The target was a DUF2218 domain-containing protein from Roseobacter.

Target sequence: MDMSKLTGTFATPFAAKYMTQLCKHWAHKGAAEWTDTAGSVTLPFGHLSFQATEDRLMATVTLAEGSDATTAKEVMDSHLQRFAFREGFEQMQWADTG

Starting minibinder sequence: PSEDEIIAAYVAELRRASEAASAKGFRTLWKLLKDESASFVRRFFELAKETGAVSSLGASYFNALVSDLADEVGGIDADEFYVPSEN

Modelled complex:
Amino acid sequence: MDMSKLTGTFATPFAAKYMTQLCKHWAHKGAAEWTDTAGSVTLPFGHLSFQATEDRLMATVTLAEGSDATTAKEVMDSHLQRFAFREGFEQMQWADTG
Amino acid sequence: PSEDEIIAAYVAELRRASEAASAKGFRTLWKLLKDESASFVRRFFELAKETGAVSSLGASYFNALVSDLADEVGGIDADEFYVPSEN
Repeated sequence: MDMSKLTGTFATPFAAKYMTQLCKHWAHKGAAEWTDTAGSVTLPFGHLSFQATEDRLMATVTLAEGSDATTAKEVMDSHLQRFAFREGFEQMQWADTG
Repeated sequence: PSEDEIIAAYVAELRRASEAASAKGFRTLWKLLKDESASFVRRFFELAKETGAVSSLGASYFNALVSDLADEVGGIDADEFYVPSEN
């Protein structure tokens, strides 16, 4: 059985900064690791994997069994809305089957 | 008004933006603070911390503001003013 995966992208020159803020936010629970260009976070609804380039933040969400894709997207988008408040961020460009 | 009075007014605006989780409020704070000196911005962060102006609802917004201002004005360690968030 393949785990469900969602991929989101956000075009921004501040990708590494936002990735670090996301990982640091969740690191207080001991569930995050990151480098200058990549990060990972384990949450109850699934695993988050980040890639940051000079112009893009990519997030791959591997959903835990029984978890809902819409909730995972909302968690990601709401956190980035806060960290990327200067850019007026609303949502990532999600690649899903819906 | 004195510099201290201006800083206190900006902290009051921070408290309101934080309690409302207002992206617009935080953009306004960015515009007010981005052209201030590093010492002014530091004193703003210090007063915010001392008075408990940042709610749990606004903590992630505040941390983003701290990071952005630290990059913009220089001479500020963003980790010094980081507010952990449950959300």

All structures and binding effects described here were predicted by computation, and none was measured.

The first mutant changed the binder's R to E at position 27, S to N at position 67 and D to N at position 68, and was predicted to underperform the starting design by far. Originally, R27 had hydrogen-bonded to the backbone of target F85, S67 had hydrogen-bonded to target K17, and D68 had formed salt bridges with target K17 and R86. Asparagine resembles aspartate but lacks its charge, which may have mattered beside these basic residues. The mutant could not be placed reliably on the target, and the starting design remained the incumbent.

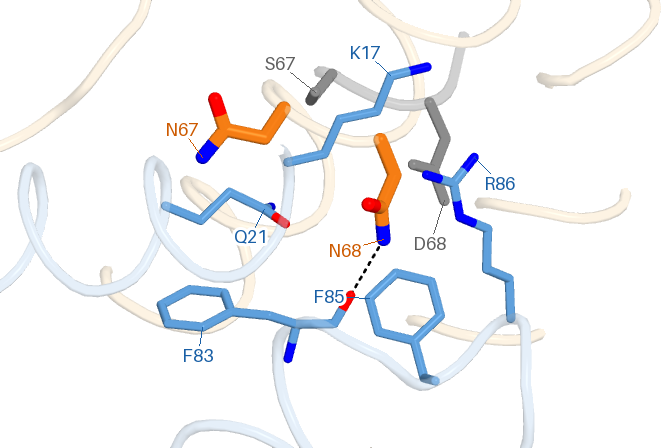
Binder D to N at position 68 and S to N at position 67 near target K17 and R86, with old side chains gray, new ones orange and target residues blue. These views use one predicted model apiece and draw its polar contacts as dashes; some don't hold up in repeat predictions, and the text doesn't count them.

Predicted affinity after changing A to S at position 64, D to E at position 68 and Y to A at position 82 turned out far lower. Binder A64 had rested against target F83 and F85, and binder Y82 against target K24. No dependable structure emerged, but a hydroxyl beside aromatic rings, an overlong acid and a missing ring were all plausible costs.

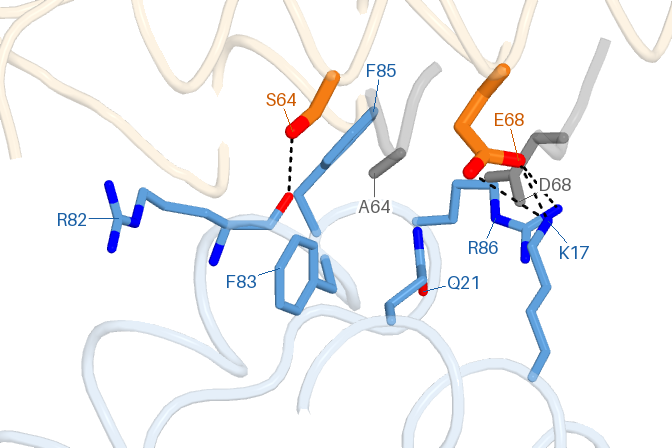
Binder D to E at position 68 and A to S at position 64, with target K17, F83, F85 and R86.

With W to Y at position 30, L to R at position 47 and Y to L at position 82, the modelled grip loosened. Binder Y30 kept the tryptophan's packing against target R86 and added a hydrogen bond, while position 47 stayed out of contact. Binder L82, however, let go of target K24. Elsewhere, binder R27 gained target R86, but S60 lost target F83 and N87 lost target H25. The scattered losses may have outweighed the gains.

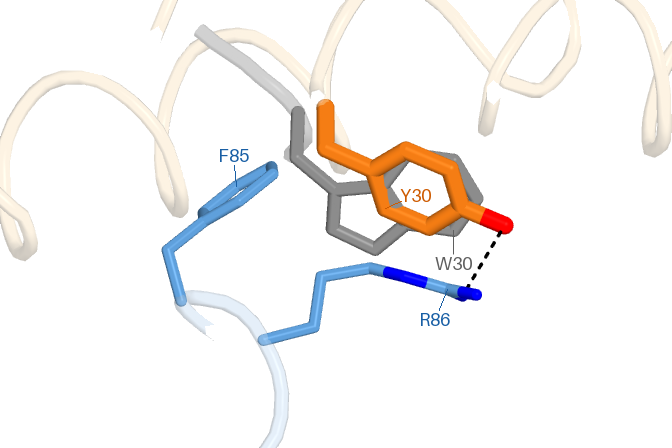
Binder W to Y at position 30, with target F85 and R86.

A mutant with R to D at position 27, A to E at position 64 and S to L at position 67 fell far behind the incumbent in prediction. Its placement was uncertain. Glutamate would have pushed a charge toward target F83 and F85, where a methyl group had fitted, and the leucine side chain could not replace serine's hydrogen bond to target K17.

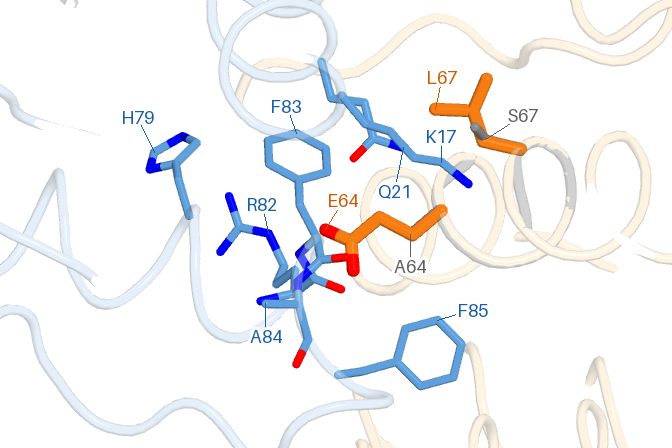
Binder A to E at position 64 and S to L at position 67, laid onto the earlier design's pose, with target K17, F83 and F85.

Computed affinity was also far lower following A to V at position 23, L to V at position 65 and N to S at position 87. Binder L65 had leaned on target F85, which A23 only grazed, so branched valines may have distorted the seat for that ring. Binder N87 had made backbone hydrogen bonds with target H25, H79 and R82, whose fate was unclear without a trustworthy model.

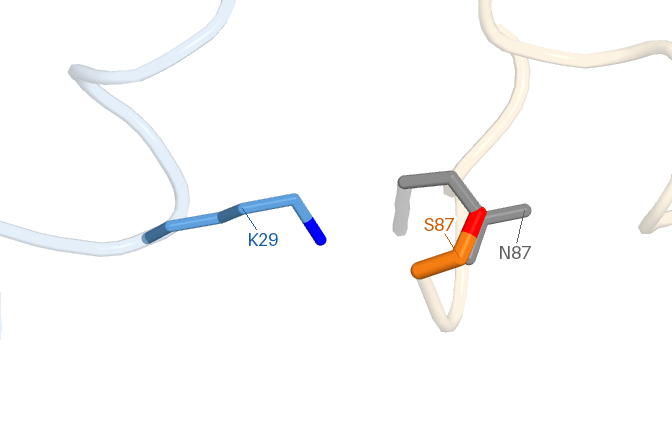
Binder N to S at position 87, with target K29.

Changing R to K at position 27, Y to L at position 61 and S to H at position 67 loosened the predicted grip greatly and left no convincing bound arrangement. Binder Y61 had lain against target R82 and F85, offering a flat face that leucine lacks. Lysine kept the charge of binder R27 but not its guanidinium group, and histidine brought bulk toward target K17. Any of these could have contributed.

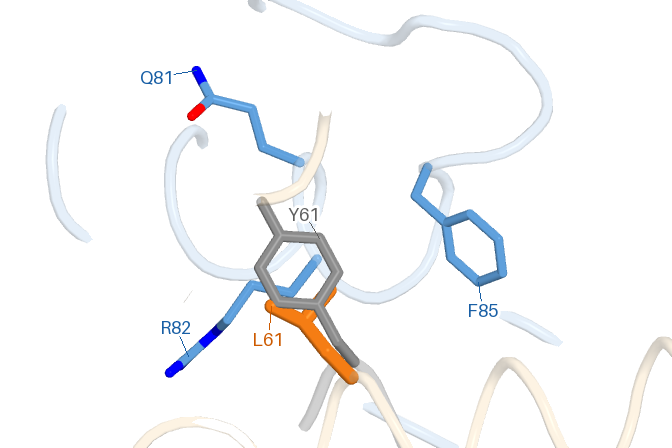
Binder Y to L at position 61, with target Q81, R82 and F85.

A mutant with S to I at position 60, S to D at position 67 and P to Y at position 84 was predicted to outperform the incumbent. In the binder's fourth helix, I60 kept serine's contacts with target R82 and F83 and also reached H25, while binder D67 left target K17 to rest against and hydrogen-bond with target Q21. In the binder's terminal loop, Y84 met target H28, where proline had made no lasting contact.

Greater burial of nonpolar surface probably helped, although no change was tested alone. The gain came despite binder Y82 trading its packing on target K24 for a hydrogen bond, and N87 losing its bonds to target H25 and H79. This mutant became the incumbent.

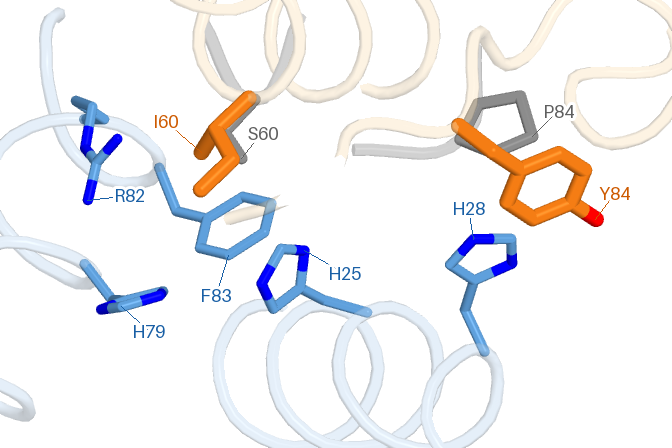
Binder S to I at position 60 and P to Y at position 84, with target H25, H28, R82 and F83.

Following W to Y at position 30, I to A at position 60 and A to G at position 64, expected affinity dropped steeply. Every change shrank a contacting side chain: W30 had covered target R86, I60 target H25, R82 and F83, and A64 target F83 and F85. The complex was too uncertain to inspect, but lost packing was a likely cause, and glycine may also have weakened the helix.

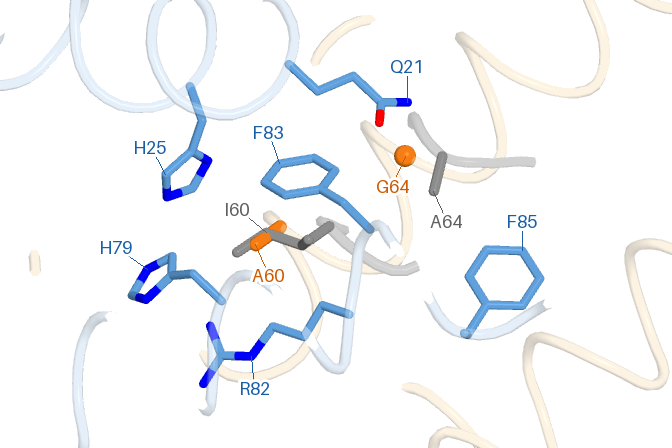
Binder I to A at position 60 and A to G at position 64, with target H25, R82, F83 and F85.

The computed grip slackened sharply with D to S at position 67, D to N at position 68 and N to Q at position 87. Binder N87 had only brushed the target, whereas D67 had engaged target Q21 and D68 had paired with target K17 and R86. No reliable structure resulted. Since serine at position 67 had served in the starting design, suspicion fell more on neutralizing D68.

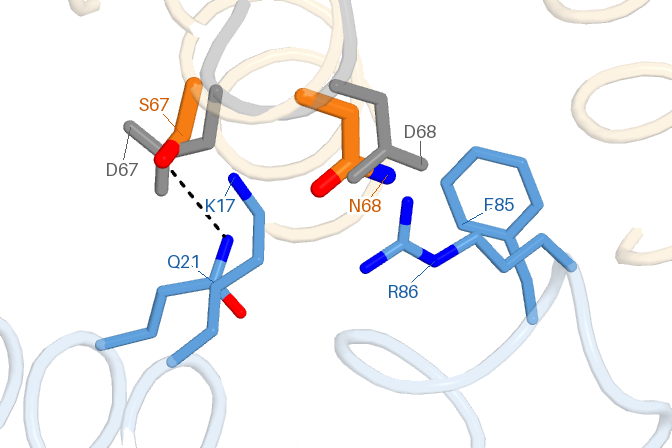
Binder D to N at position 68 and D to S at position 67, with target K17, Q21 and R86.

The combination of F to M at position 26, S to T at position 85 and E to G at position 86 underperformed the incumbent in prediction. Binder M26 still touched target F85, though a flexible chain may fit a ring less well than another ring does. In the loop, G86 lost the backbone hydrogen bond to target K29, and T85 lost serine's faint contact with target H28 and K29.

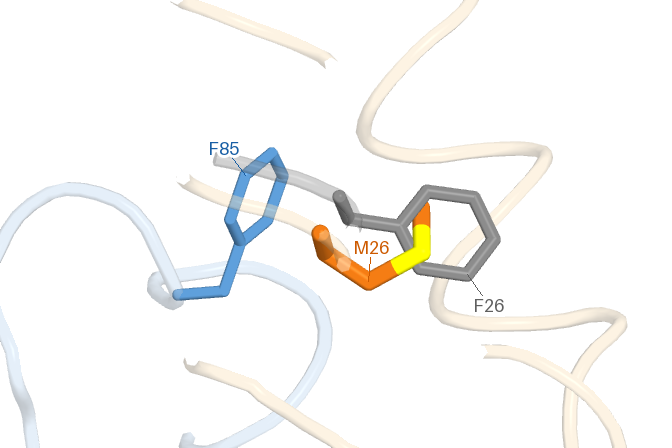
Binder F to M at position 26, with target F85.

Modelled affinity after I to L at position 60, D to F at position 79 and Y to F at position 82 came out far lower. Target K24 had been held by a salt bridge from binder D79 and a hydrogen bond from Y82, and a phenylalanine side chain can supply neither. Leucine's different branching may also have fitted poorly against target H25, R82 and F83, though the mutant's position was unresolved.

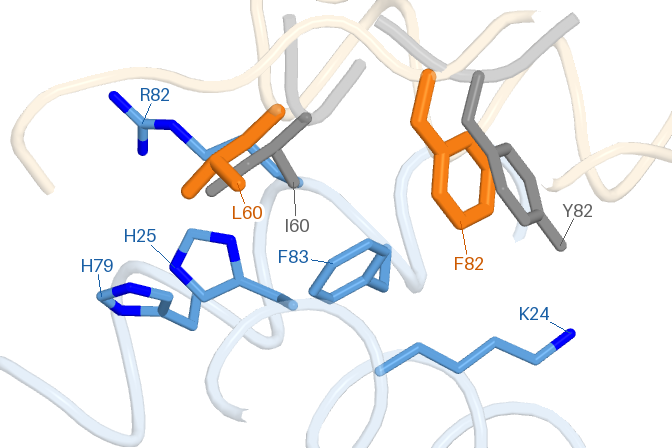
Binder I to L at position 60 and Y to F at position 82, with target K24, H25, R82 and F83.

With I to F at position 60, D to G at position 68 and E to G at position 86, the predicted hold became much weaker, and no credible complex formed. Glycine removed the acid that had bridged target K17 and R86. Phenylalanine may have been too large for isoleucine's niche, and the loop glycine may have loosened the backbone near target K29.

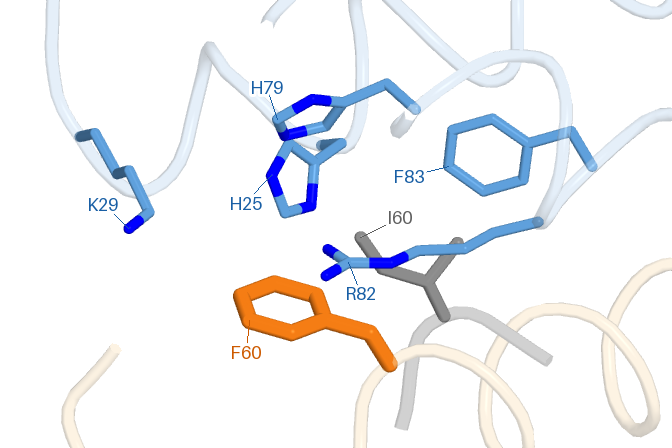
Binder I to F at position 60, with target H25, H79, R82 and F83.

A mutant carrying Y to D at position 61, L to W at position 65 and E to T at position 86 was computed to trail the incumbent by a wide margin. Binder Y61 and L65 had both pressed against target F85. Its own contacts could not be established, but a short acid and a bulky indole plausibly left that ring both exposed and crowded.

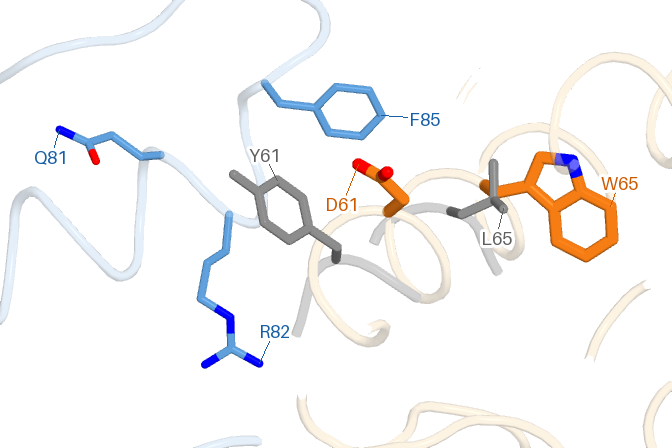
Binder Y to D at position 61 and L to W at position 65, with target R82 and F85.

Predicted affinity following A to S at position 23, Y to E at position 61 and D to A at position 67 proved lower. Binder E61 formed a salt bridge with target R82 but gave up target F85, which S23, like alanine, only skimmed. Binder A67 touched target K17 instead of bonding to Q21. New backbone hydrogen bonds joined binder L57 to target R82 and binder N63 to target Q21, yet these polar gains apparently did not repay the losses.

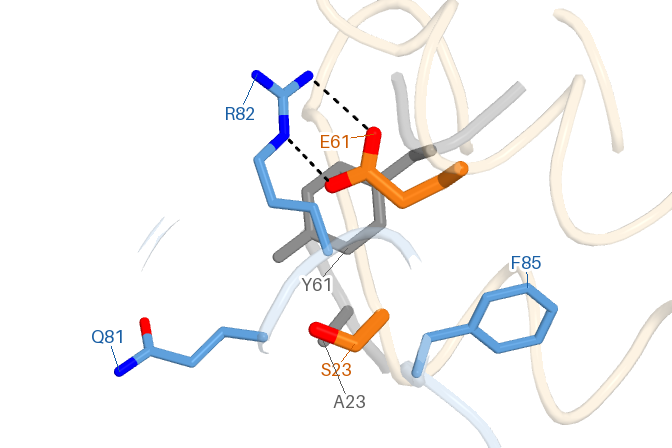
Binder Y to E at position 61 and A to S at position 23, with target R82 and F85.

Changing F to M at position 26, D to L at position 71 and E to Q at position 86 loosened the modelled grip. Methionine again stayed against target F85. Binder L71 still touched target K17 but could not keep aspartate's salt bridge, and Q86 lost the backbone bond to target K29. The lost polar contacts offered an explanation, though methionine could have shared the blame.

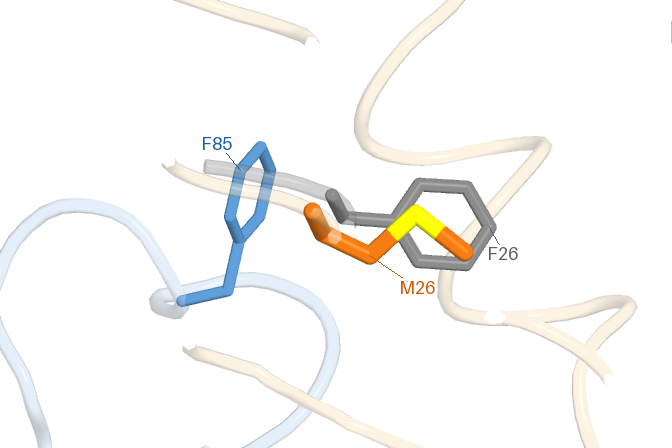
Binder F to M at position 26, beside target F85.

A mutant with L to D at position 57, Y to L at position 82 and V to I at position 83 was predicted to surpass the incumbent. Binder positions 57 and 83 made no persistent contact before or after, and L82 scarcely reached target K24, to which tyrosine had hydrogen-bonded. The changed residues' own contacts thus did not explain the gain. Binder Y84, however, now lay against target K24 and H25 as well as H28, suggesting that the loop had resettled. The earlier mutant with L82 had lacked this tyrosine to take over at target K24. All three changes passed into the new incumbent.

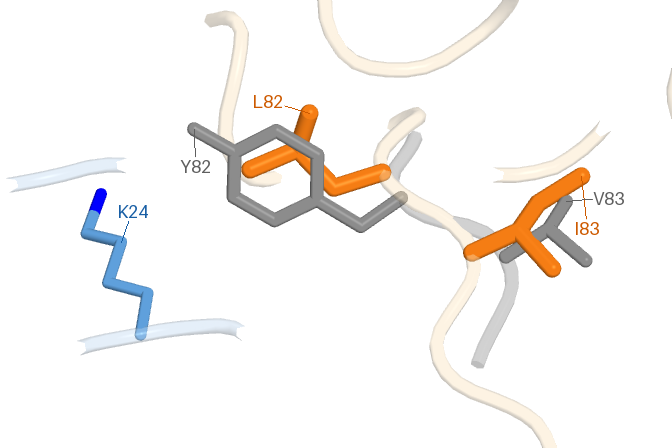
Binder Y to L at position 82 and V to I at position 83, with target K24.

Computed affinity after R to L at position 27, I to Q at position 60 and Y to S at position 84 turned out far lower. Binder L27 touched target R86 but lost arginine's packing and hydrogen bond at target F85. Binder Q60 hydrogen-bonded to target H79 but left target F83, and S84 kept none of tyrosine's contacts. Binder S85 gained a bond to target H25, and N87 switched from target K29 to H79. Hydrogen bonds again seemed a poor exchange for packing.

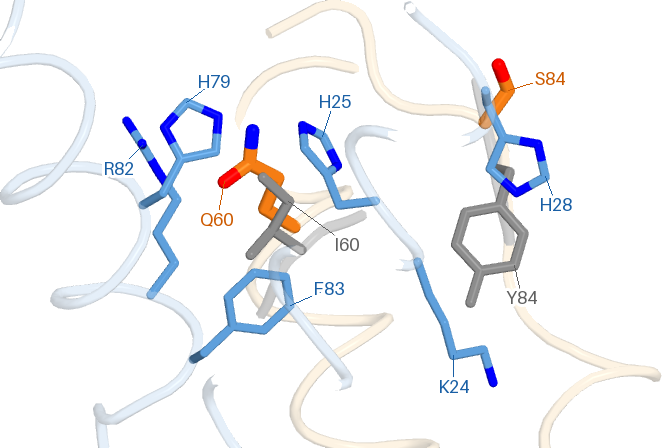
Binder I to Q at position 60 and Y to S at position 84, with target K24, H25, H28, H79 and F83.

The best design therefore differed from the start by D57, I60, D67, L82, I83 and Y84. It was predicted to bind far better, with a confidently modelled interface.

Final sequence: PSEDEIIAAYVAELRRASEAASAKGFRTLWKLLKDESASFVRRFFELAKETGAVSSDGAIYFNALVDDLADEVGGIDADEFLIYSEN

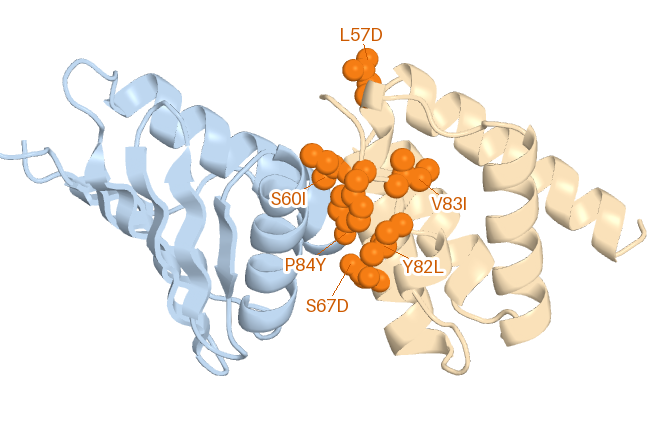
The whole final complex, with the target pale blue, the binder pale orange and side chains that differ from the start as orange spheres.

The predictions favored a binder that enclosed target F85 with F26, R27, Y61, A64 and L65: aromatic rings at positions 26 and 61, an arginine bonding to the target backbone, a small alanine and a medium-sized leucine. They also favored isoleucine at position 60 against target H25, H79, R82 and F83, tryptophan at position 30 against target R86, and a loop tyrosine at position 84 across target K24, H25 and H28. Around this packing, binder acids complemented a largely basic surface, with D68 meeting target K17 and R86, D71 target K17, D79 target K24 and D67 the neutral target Q21, while the binder's tail made backbone bonds with target K29.

Because changes always came in groups, these preferences remained inferences. Mutants were predicted to fare worse when they replaced binder D68, removed the other contacting acids, introduced glycine, placed acids or differently sized side chains around target F85, or traded nonpolar packing for extra hydrogen bonds.